Reading a nanobody interface one substitution at a time: a peptidyl-prolyl isomerase as target

The target is a peptidyl-prolyl cis-trans isomerase, an enzyme that helps proteins fold by flipping the peptide bond before proline; the chain shown may be one domain of it. The binder is a nanobody of 124 residues, which meets its targets mainly through three loops, CDR1, CDR2 and CDR3. Nothing here has been measured at the bench: the structures and the outcomes are all computed. Both chains are numbered sequentially from their first residue.

Target sequence: MATATFTKVVIKQGTGEPVQTGRSITVHALGQQLVDGKKVKFWSTKDPGQKAFTYQAGMGKVIRGWDDGCMTMRVGETAELTIPGKYGYPDGLSAWSIARNATLVFEIEILSQK

Starting nanobody sequence: QVQLVESGGGLVQTGDSLRLSCAASGRTFSLQAMGWFRQAPGKERELVAAIYFSLGKTYYADFAKGRFTISRDNAKNMLYLRMSSLKPEDTAVYYCAANENQLFFFLARGVDYWGQGTQVTVSS

The predicted pose of the binder on its target:
């Protein structure tokens, strides 16, 4: 059976518009990978020198599990997306020390859509 | 908008060196990463090397490590790739690329801005 590209836990419900394909959304995000069952941060939009991230939703601009997960969210919503490695970085990402096929956990807040 | 223009490609022989240049213009202040991708005939674009500005790191693909050097001149908005010990398998169109977010830069689909590409051909 095919597995889901993500699973989701809502942290804060949003009251705004649903995210729509092709629209530009702006998010804050905390990126973590699971290492021996523990969440290990690799990146955040709130890190020094970073900023909120804007991209066209549902257009393949980001990894598949993130894109699919955010398409279920609303403006104002914060959710934790758990992404299996094959829908994240199946070959890993050495610049961020992300292991091959690592399960990723992103906490994402949808700030706006335009 | 950001515009990227590559130069420096050409036909060289195995063992030669070549330096590619990329001039960036427009809203370059907003960029957080720049790098080089390449596309050999019949293959997908692959990341060659990148500079991640806020992270302060450079990345090299395995095939480039030890042979290629990426560098950046902030004042001139220039990105360079010095390629040495070139091999026929390095033959490809080389693209300058840039992003306003550094996390997704290694995905070709996640690249915000592309140059038009410059051909590098390495004869045996």
């Amino acid at each position: 059976m095919a597995t889901a590209t993500f699973t989701k836990v809502v942290i804060k419900q949003g009251t705004g518009e649903p995210v729509q394909t092709g629209r530009s959304i702006t998010v804050h995000a905390l990126g973590q990978q699971l290492v021996d069952g523990k969440k290990v941060k690799f990146w955040s939009t709130k890190d020094p020198g970073q900023k909120a991230f804007t991209y066209q939703a549902g257009m393949g601009k980001v990894i598949r599990g993130w894109d699919d997960g955010c398409m279920t969210m609303r403006v104002g919503e914060t959710a934790e997306l758990t992404i299996p490695g094959k829908y994240g970085y199946p070959d890993g990402l050495s610049a961020w020390s992300i292991a091959r096929n690592a399960t990723l956990v992103f906490e994402i807040e949808i700030l706006s859509q335009k | 908008q950001v515009q990227l223009v590559e130069s420096g490609g050409g036909l060289v022989q195995t063992g030669d060196s070549l330096r590619l240049s990329c001039a960036a213009s427009g809203r370059t202040f907003s960029l957080q990463a720049m790098g080089w991708f390449r596309q050999a005939p019949g293959k997908e674009r692959e990341l060659v090397a990148a500079i991640y500005f806020s992270l302060g790191k450079t990345y090299y693909a395995d095939f480039a490590k030890g042979r290629f050097t990426i560098s950046r001149d902030n004042a001139k908005n220039m990105l360079y790739l010095r390629m040495s010990s070139l091999k026929p398998e390095d033959t490809a169109v080389y693209y300058c690329a840039a992003n306003e977010n550094q996390l997704f830069f290694f995905l070709a689909r996640g690249v915000d801005y592309w140059g038009q590409g410059t051909q590098v051909t390495v004869s045996s």

In the starting model, CDR3 does most of the work. Its Phe104 sits among target residues Phe53, Val62, Ile63 and Trp66, while Leu103 lies against Trp43, Trp96 and Phe106. Binder Phe106 reaches target Tyr89 and Leu93, Asn101 touches Phe53, Gln102 touches Trp96, and Leu107 touches Val62. From CDR2, Tyr52 and Leu55 cover target Trp96, with Tyr52 also on Ala95; Ser54 hydrogen-bonds to Gln50 and Lys57 to the backbone of Ala95. CDR1 adds a hydrogen bond from Gln32 to Gln50. The surface is thus largely aromatic and greasy, with a polar edge around Gln50 and Lys51. Each trial below is compared with the best design so far, called the reference.

What happens if two greasy side chains are reshaped together, Leu55Val in CDR2 + Phe106Met in CDR3? The pair performs about level with the reference in silico, so the starting design stays. Val55 still touches target Trp96, as Leu55 did. Met106 keeps Leu93 but loses Tyr89, where Phe106 had met both. One plausible reading is that enough nonpolar contact survives, though the pair cannot show what each substitution does alone.

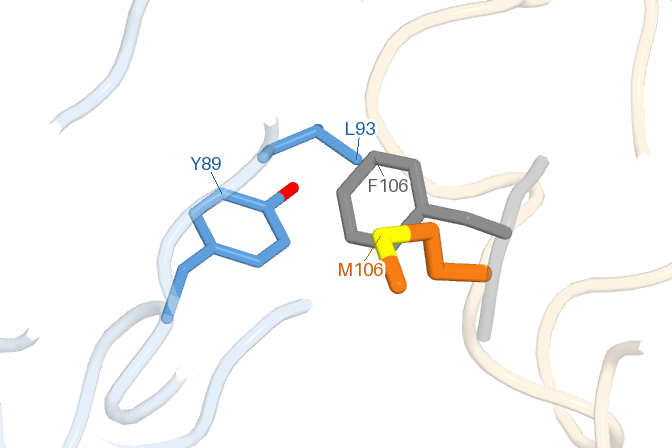
Phe106Met, with the old side chain in gray, the new one in orange and target residues Tyr89 and Leu93 in blue. In every panel, a dashed line is a polar contact in that particular model; a bond that most other predictions lack is treated as absent in the text.

What if Leu55 in CDR2 becomes its branched isomer, Leu55Ile, with nothing else altered? This trial outperforms the reference in silico, and Ile55 is carried forward. Leu55 touched only target Trp96; Ile55 touches Ala95 as well, and binder Leu103 picks up Tyr89. The likely benefit is a little more nonpolar contact from a side chain of the same size and character.

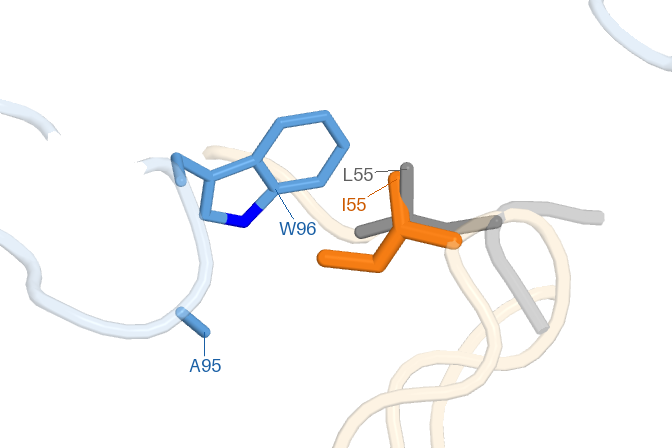
Leu55Ile beside target residues Ala95 and Trp96.

How does the middle of CDR3 respond to a long, charged side chain, Leu103Arg? The substitution is expected to hurt badly, and the reference is unchanged. Leu103 lies against target Phe42, Trp43, Tyr89, Trp96 and Phe106, and its backbone hydrogen-bonds to Tyr89. With Arg103 the model no longer places the binder with confidence, so no new contacts can be read. A positive charge probably pays too much to leave water for such a greasy setting.

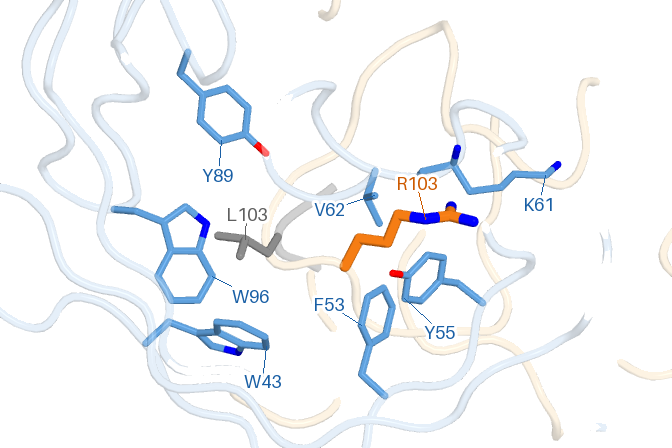
Leu103Arg with target residues Trp43, Phe53, Tyr55, Lys61, Val62, Tyr89 and Trp96.

Can CDR3 take a greasier residue at one position and a hydroxyl at another, Asn101Ile + Phe106Tyr? Together they underperform the reference in silico, and neither is kept. Ile101 still touches target Phe53, just as Asn101 did. Tyr106 retains Leu93 but gives up Ile63 and Tyr89, which Phe106 reached. Elsewhere, Gln32 loses its hydrogen bond to Gln50 and Leu107 its contact with Val62. The added polar group may suit the nonpolar site near Phe106 poorly, but the two effects are not separated.

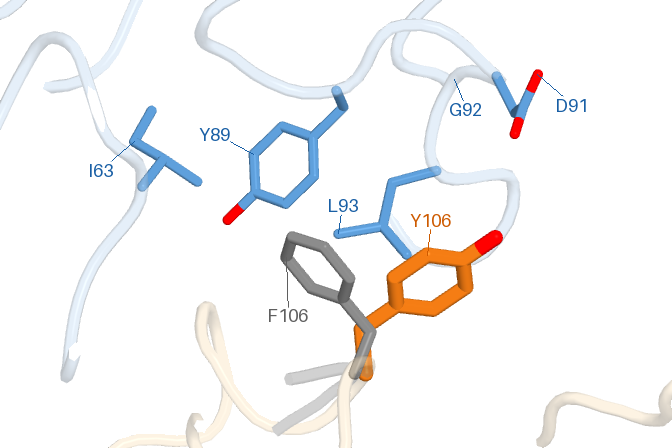
Phe106Tyr with target residues Ile63, Tyr89, Asp91, Gly92 and Leu93.

What does a single added hydroxyl do at the next CDR3 aromatic, Phe104Tyr? It is expected to hurt severely, so Phe104 remains in the reference. Phe104 nestles among target Phe53, Val62, Ile63 and Trp66; with Tyr104 the predicted placement becomes too uncertain to interpret. The extra polar group may be unwelcome in surroundings this nonpolar.

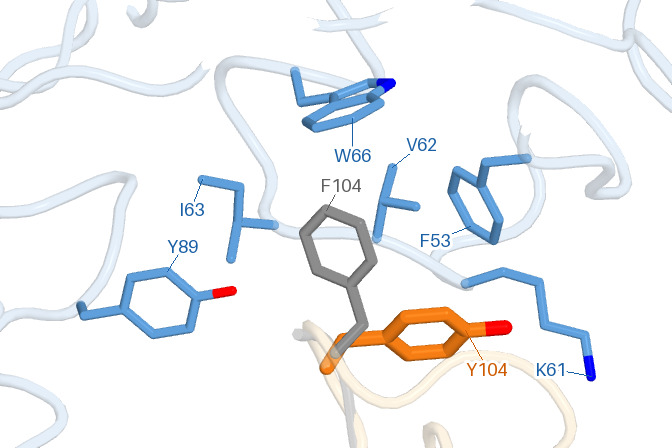
Phe104Tyr with target residues Phe53, Lys61, Val62, Ile63, Trp66 and Tyr89.

Is it useful to alter CDR2 and CDR3 at once, with Ser54Asn + Gln102Ile? The combination underperforms in silico, and the reference stands. Ser54 hydrogen-bonds to target Gln50, whereas Asn54 only grazes Gly49 and Gln50. Ile102 keeps the contact of Gln102 with Trp96 and adds Trp43, but Leu103 loses Phe42 and Trp96. The lost hydrogen bond is one possible cost; the blame cannot be divided between the two.

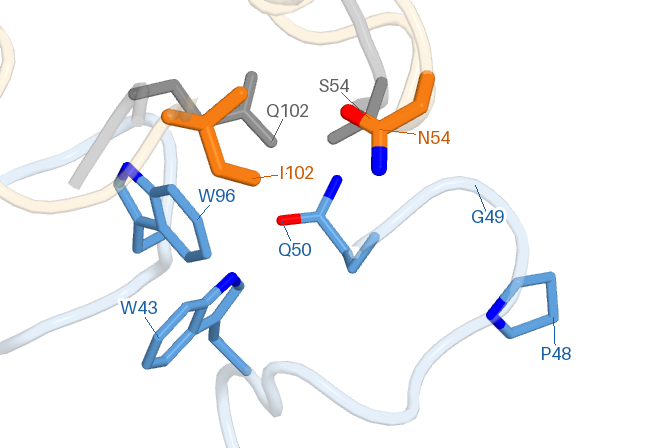
Ser54Asn and Gln102Ile with target residues Trp43, Pro48, Gly49, Gln50 and Trp96.

What follows when CDR3 trades an aromatic for an aliphatic and a charged residue for an aromatic, Phe104Leu + Arg109Tyr? The pair is predicted to be far worse than the reference and is dropped. Phe104 has its four contacts with target Phe53, Val62, Ile63 and Trp66, and Arg109 lies on Gly60. After the change, neither residue has a trustworthy position. Loss of the aromatic ring and loss of the positive charge are both candidate causes, and this trial cannot choose between them.

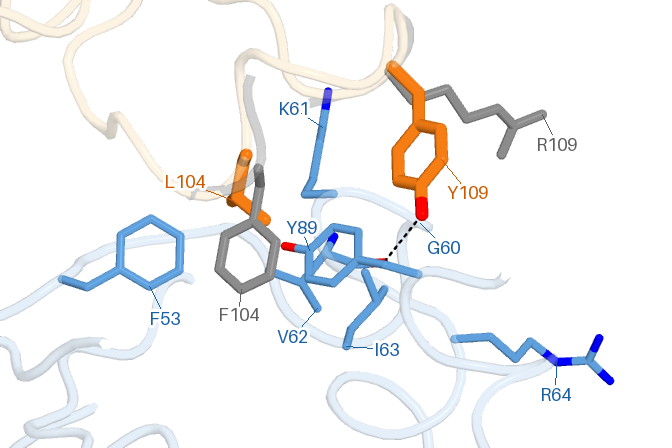
Phe104Leu and Arg109Tyr with target residues Phe53, Gly60, Lys61, Val62, Ile63, Arg64 and Tyr89.

What if CDR2 gains a greasy side chain while CDR3 gains a small polar one, Ser54Ile + Gly110Ser? The pair outperforms the reference in silico, and both are carried forward. Ser54 gives up its hydrogen bond to target Gln50, and Ile54 makes only light contact with Pro48, Gly49 and Gln50. Ser110 rests against Lys61, which Gly110 hardly met. Nearby, the side chain of Arg109 hydrogen-bonds to the backbone of Met59 and its own backbone to Lys61, though Leu103 loses Tyr89. The new polar contacts around Arg109 may outweigh the loss at Gln50, but the credit belongs to the pair.

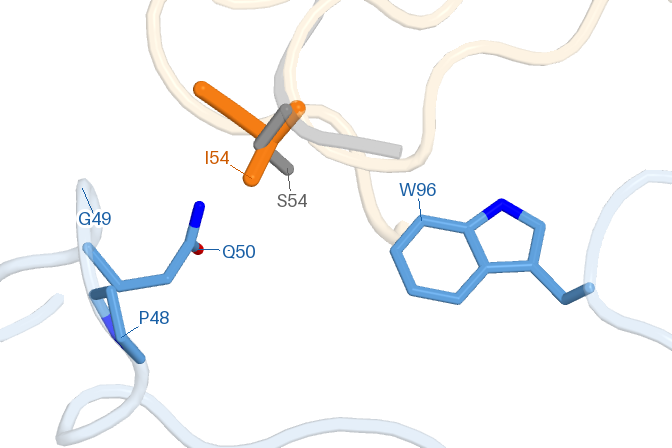
Ser54Ile with target residues Pro48, Gly49, Gln50 and Trp96.

How much bulk can the new CDR3 serine position hold, if Ser110Trp is tried? The substitution is expected to hurt greatly, and Ser110 stays. Ser110 sits against target Lys61; Trp110 leaves the model without a dependable placement. Its sheer size is the simplest suspect.

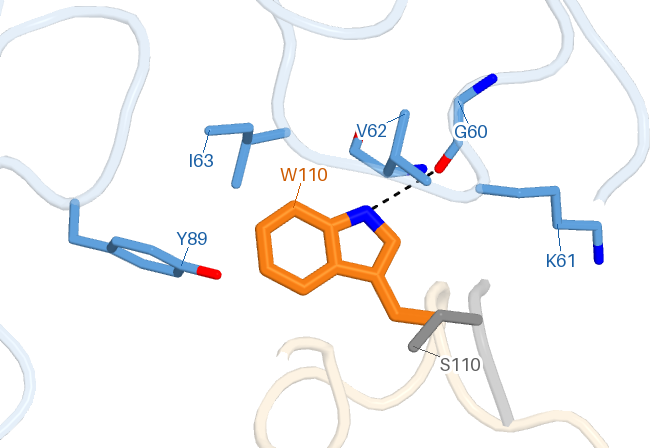
Ser110Trp with target residues Gly60, Lys61, Val62, Ile63 and Tyr89.

Does the CDR3 residue Phe104 need its ring, or will a small aliphatic do, as in Phe104Val? Valine underperforms by a wide margin in silico, leaving the reference as it was. Phe104 contacts target Phe53, Val62, Ile63 and Trp66, while the model gives Val104 no reliable pose. Valine is nonpolar too, so the deficit probably lies in its smaller size and missing aromatic ring.

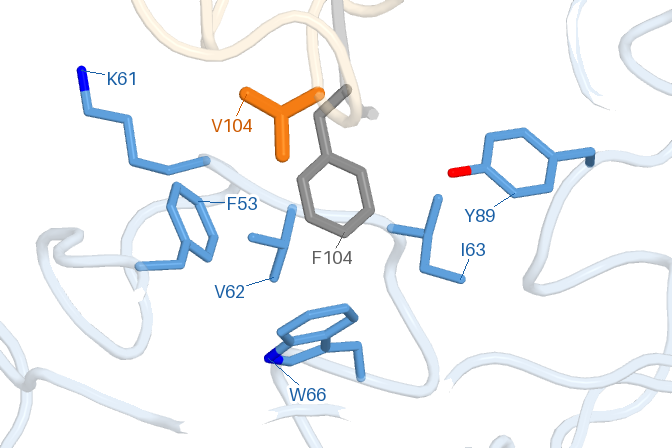
Phe104Val with target residues Phe53, Lys61, Val62, Ile63, Trp66 and Tyr89.

Would a different aromatic suit the same CDR3 serine, Ser110Tyr? It is predicted to be worse than the reference, which does not change. Tyr110 actually touches more of the target, adding Val62 and Ile63 to the Lys61 contact of Ser110. In exchange, Leu107 loses Val62, and Arg109 loses both its hydrogen bond to the Met59 backbone and its contact with Gly60. The larger side chain may be displacing its neighbors' contacts.

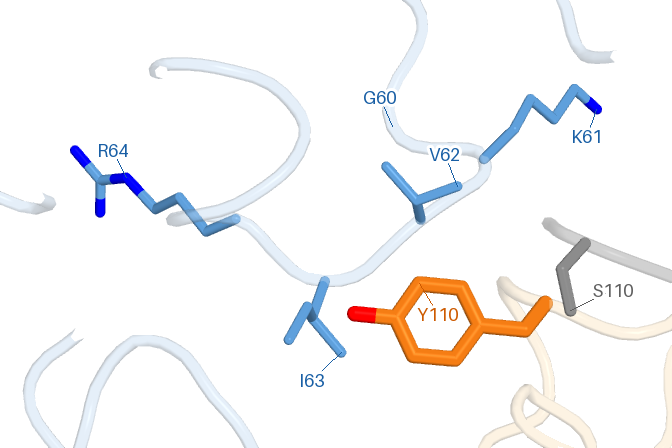
Ser110Tyr with target residues Gly60, Lys61, Val62, Ile63 and Arg64.

Can CDR2 exchange a flexible, charged side chain for a broad aromatic, Lys57Trp? This is expected to hurt heavily, and Lys57 remains. Lys57 lies against target Ala95; Trp57 cannot be placed with confidence. Tryptophan's bulk and its lack of positive charge are both possible reasons.

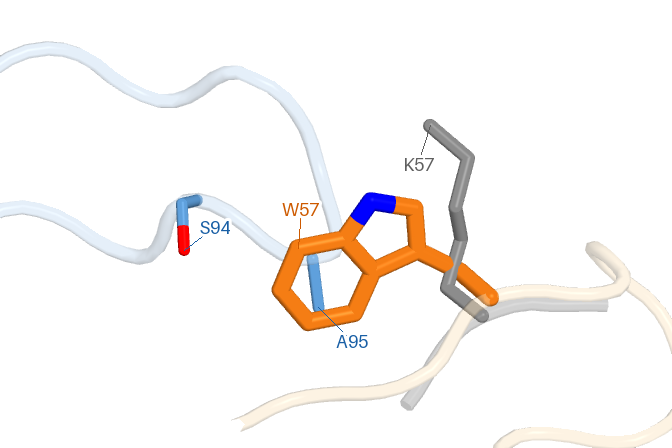
Lys57Trp with target residues Ser94 and Ala95.

What does a negative charge do in CDR3 when the side chain barely changes size, Gln102Glu? It outperforms the reference by a large margin in silico, and Glu102 is carried forward. Gln102 touched target Trp96; Glu102 keeps that contact and adds a hydrogen bond to Gln50. Around it, the backbone of Ser30 hydrogen-bonds to Lys51 and Ile54 now lies firmly on Gly49 and Gln50, while Leu107 loses Val62. A carboxylate is a strong hydrogen-bonding group, which probably suits this polar edge.

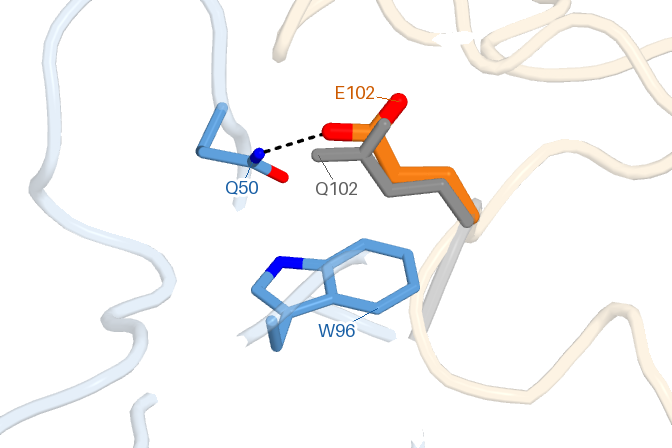
Gln102Glu with target residues Gln50 and Trp96.

What if charge is placed in CDR2 and removed from CDR3, Ile55Lys + Glu102Leu? The pair is predicted to be far worse, and the reference holds. Ile55 rests on target Ala95 and Trp96, but Lys55 finds no stable partner. Leu102 keeps Trp96 and loses the hydrogen bond to Gln50. Leu107 regains Val62, yet the Ser30 bond to Lys51, the contact of Ile54 with Gly49 and that of Leu103 with Trp96 all disappear. Both substitutions swap a side chain's polarity for one that appears to suit its site less, and their shares remain unknown.

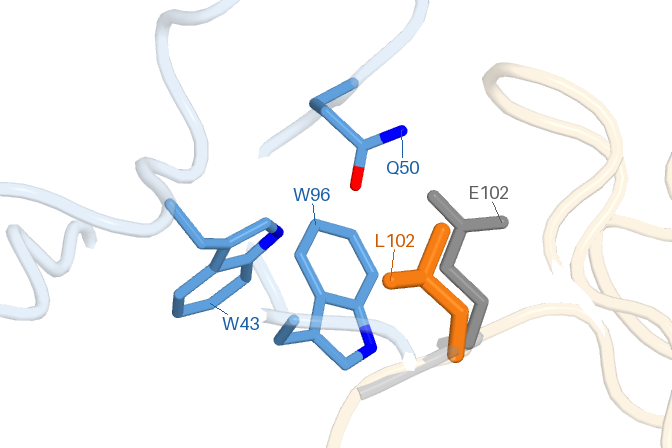
Glu102Leu with target residues Trp43, Gln50 and Trp96.

Is the ring of the CDR2 tyrosine needed, or can an aliphatic stand in, Tyr52Ile? The substitution underperforms in silico, so Tyr52 is retained. Tyr52 covers target Ala95 and Trp96; Ile52 reaches only Trp96. Phe106 gains Trp96 but loses Tyr89, and Leu107 gains Val62 and Ile63. Those gains evidently do not compensate in the model, perhaps because an aromatic ring offers Trp96 a better partner.

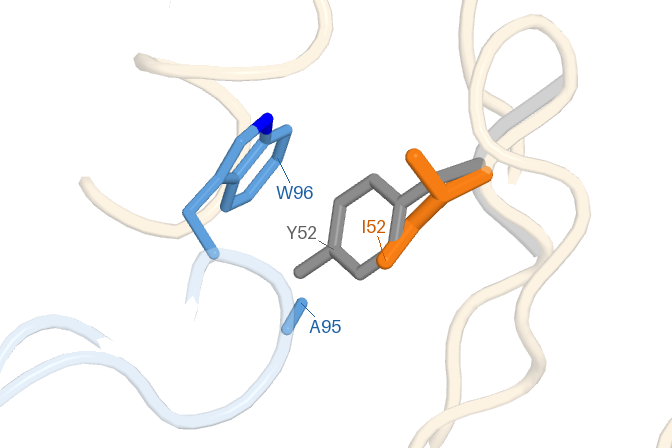
Tyr52Ile with target residues Ala95 and Trp96.

Does the CDR3 serine still matter in this newer background, if it reverts through Ser110Gly? The outcome is a near tie, and the reference keeps Ser110. The serine side chain hydrogen-bonds to the backbone of target Lys61, whereas Gly110 only brushes that residue. Leu107 gains Val62, which may offset the lost bond.

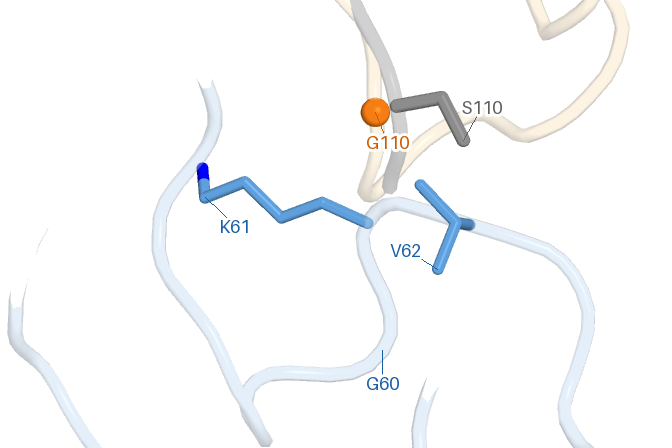
Ser110Gly with target residues Gly60, Lys61 and Val62.

Does the improved background tolerate the CDR3 hydroxyl seen earlier, Phe104Tyr? It is still expected to hurt, though less severely than before, and Phe104 stays. Tyr104 keeps all four contacts, with target Phe53, Val62, Ile63 and Trp66, and adds a hydrogen bond to the Ile63 backbone. The contacts therefore do not explain the drop; a cost of taking the hydroxyl out of water is possible.

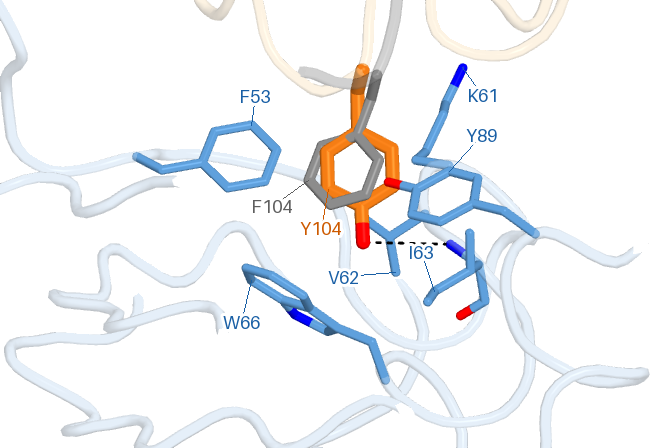
Phe104Tyr in the later background, with target residues Phe53, Lys61, Val62, Ile63, Trp66 and Tyr89.

The overall best is the reference established by Gln102Glu. It carries Ser54Ile, Leu55Ile, Gln102Glu and Gly110Ser, and is predicted to be far better than the starting design. Its modelled interface also includes a salt bridge between binder Glu100 and target Lys51.

Final nanobody sequence: QVQLVESGGGLVQTGDSLRLSCAASGRTFSLQAMGWFRQAPGKERELVAAIYFIIGKTYYADFAKGRFTISRDNAKNMLYLRMSSLKPEDTAVYYCAANENELFFFLARSVDYWGQGTQVTVSS

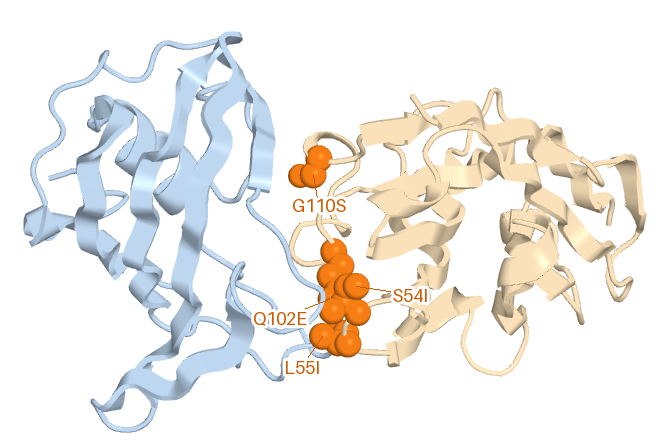
The whole final complex, with the target in pale blue, the binder in pale orange and the side chains that differ from the start as orange spheres.

What does this target want from a binder? The predictions favor a greasy, partly aromatic core with polar contacts at its rim. Position 104 is the most demanding: keep phenylalanine against Phe53, Val62, Ile63 and Trp66, since valine and tyrosine both lose ground, as does leucine in a pair. Position 103 favors leucine over arginine among the target's aromatics. At 55, a nonpolar side chain suits Ala95 and Trp96, with isoleucine preferred to leucine; lysine fares badly there, though only in a pair. Tyrosine at 52 is favored over isoleucine. At 106, phenylalanine is the safe choice, as methionine and tyrosine were tried only in company.

At the rim, glutamate at 102 is the clearest single gain, bonding to Gln50 while still touching Trp96; aliphatic replacements there came only in losing pairs. Lysine at 57 is favored over tryptophan beside Ala95. Position 110 wants something small: serine and glycine come out nearly equal, while tyrosine and tryptophan are worse. Isoleucine at 54 belongs to the best design, but its own share of the gain is unproven. Above all, the predictions advise against placing charge in the greasy core, shrinking Phe104 or crowding position 110, and they warn that added contacts alone do not guarantee a better design.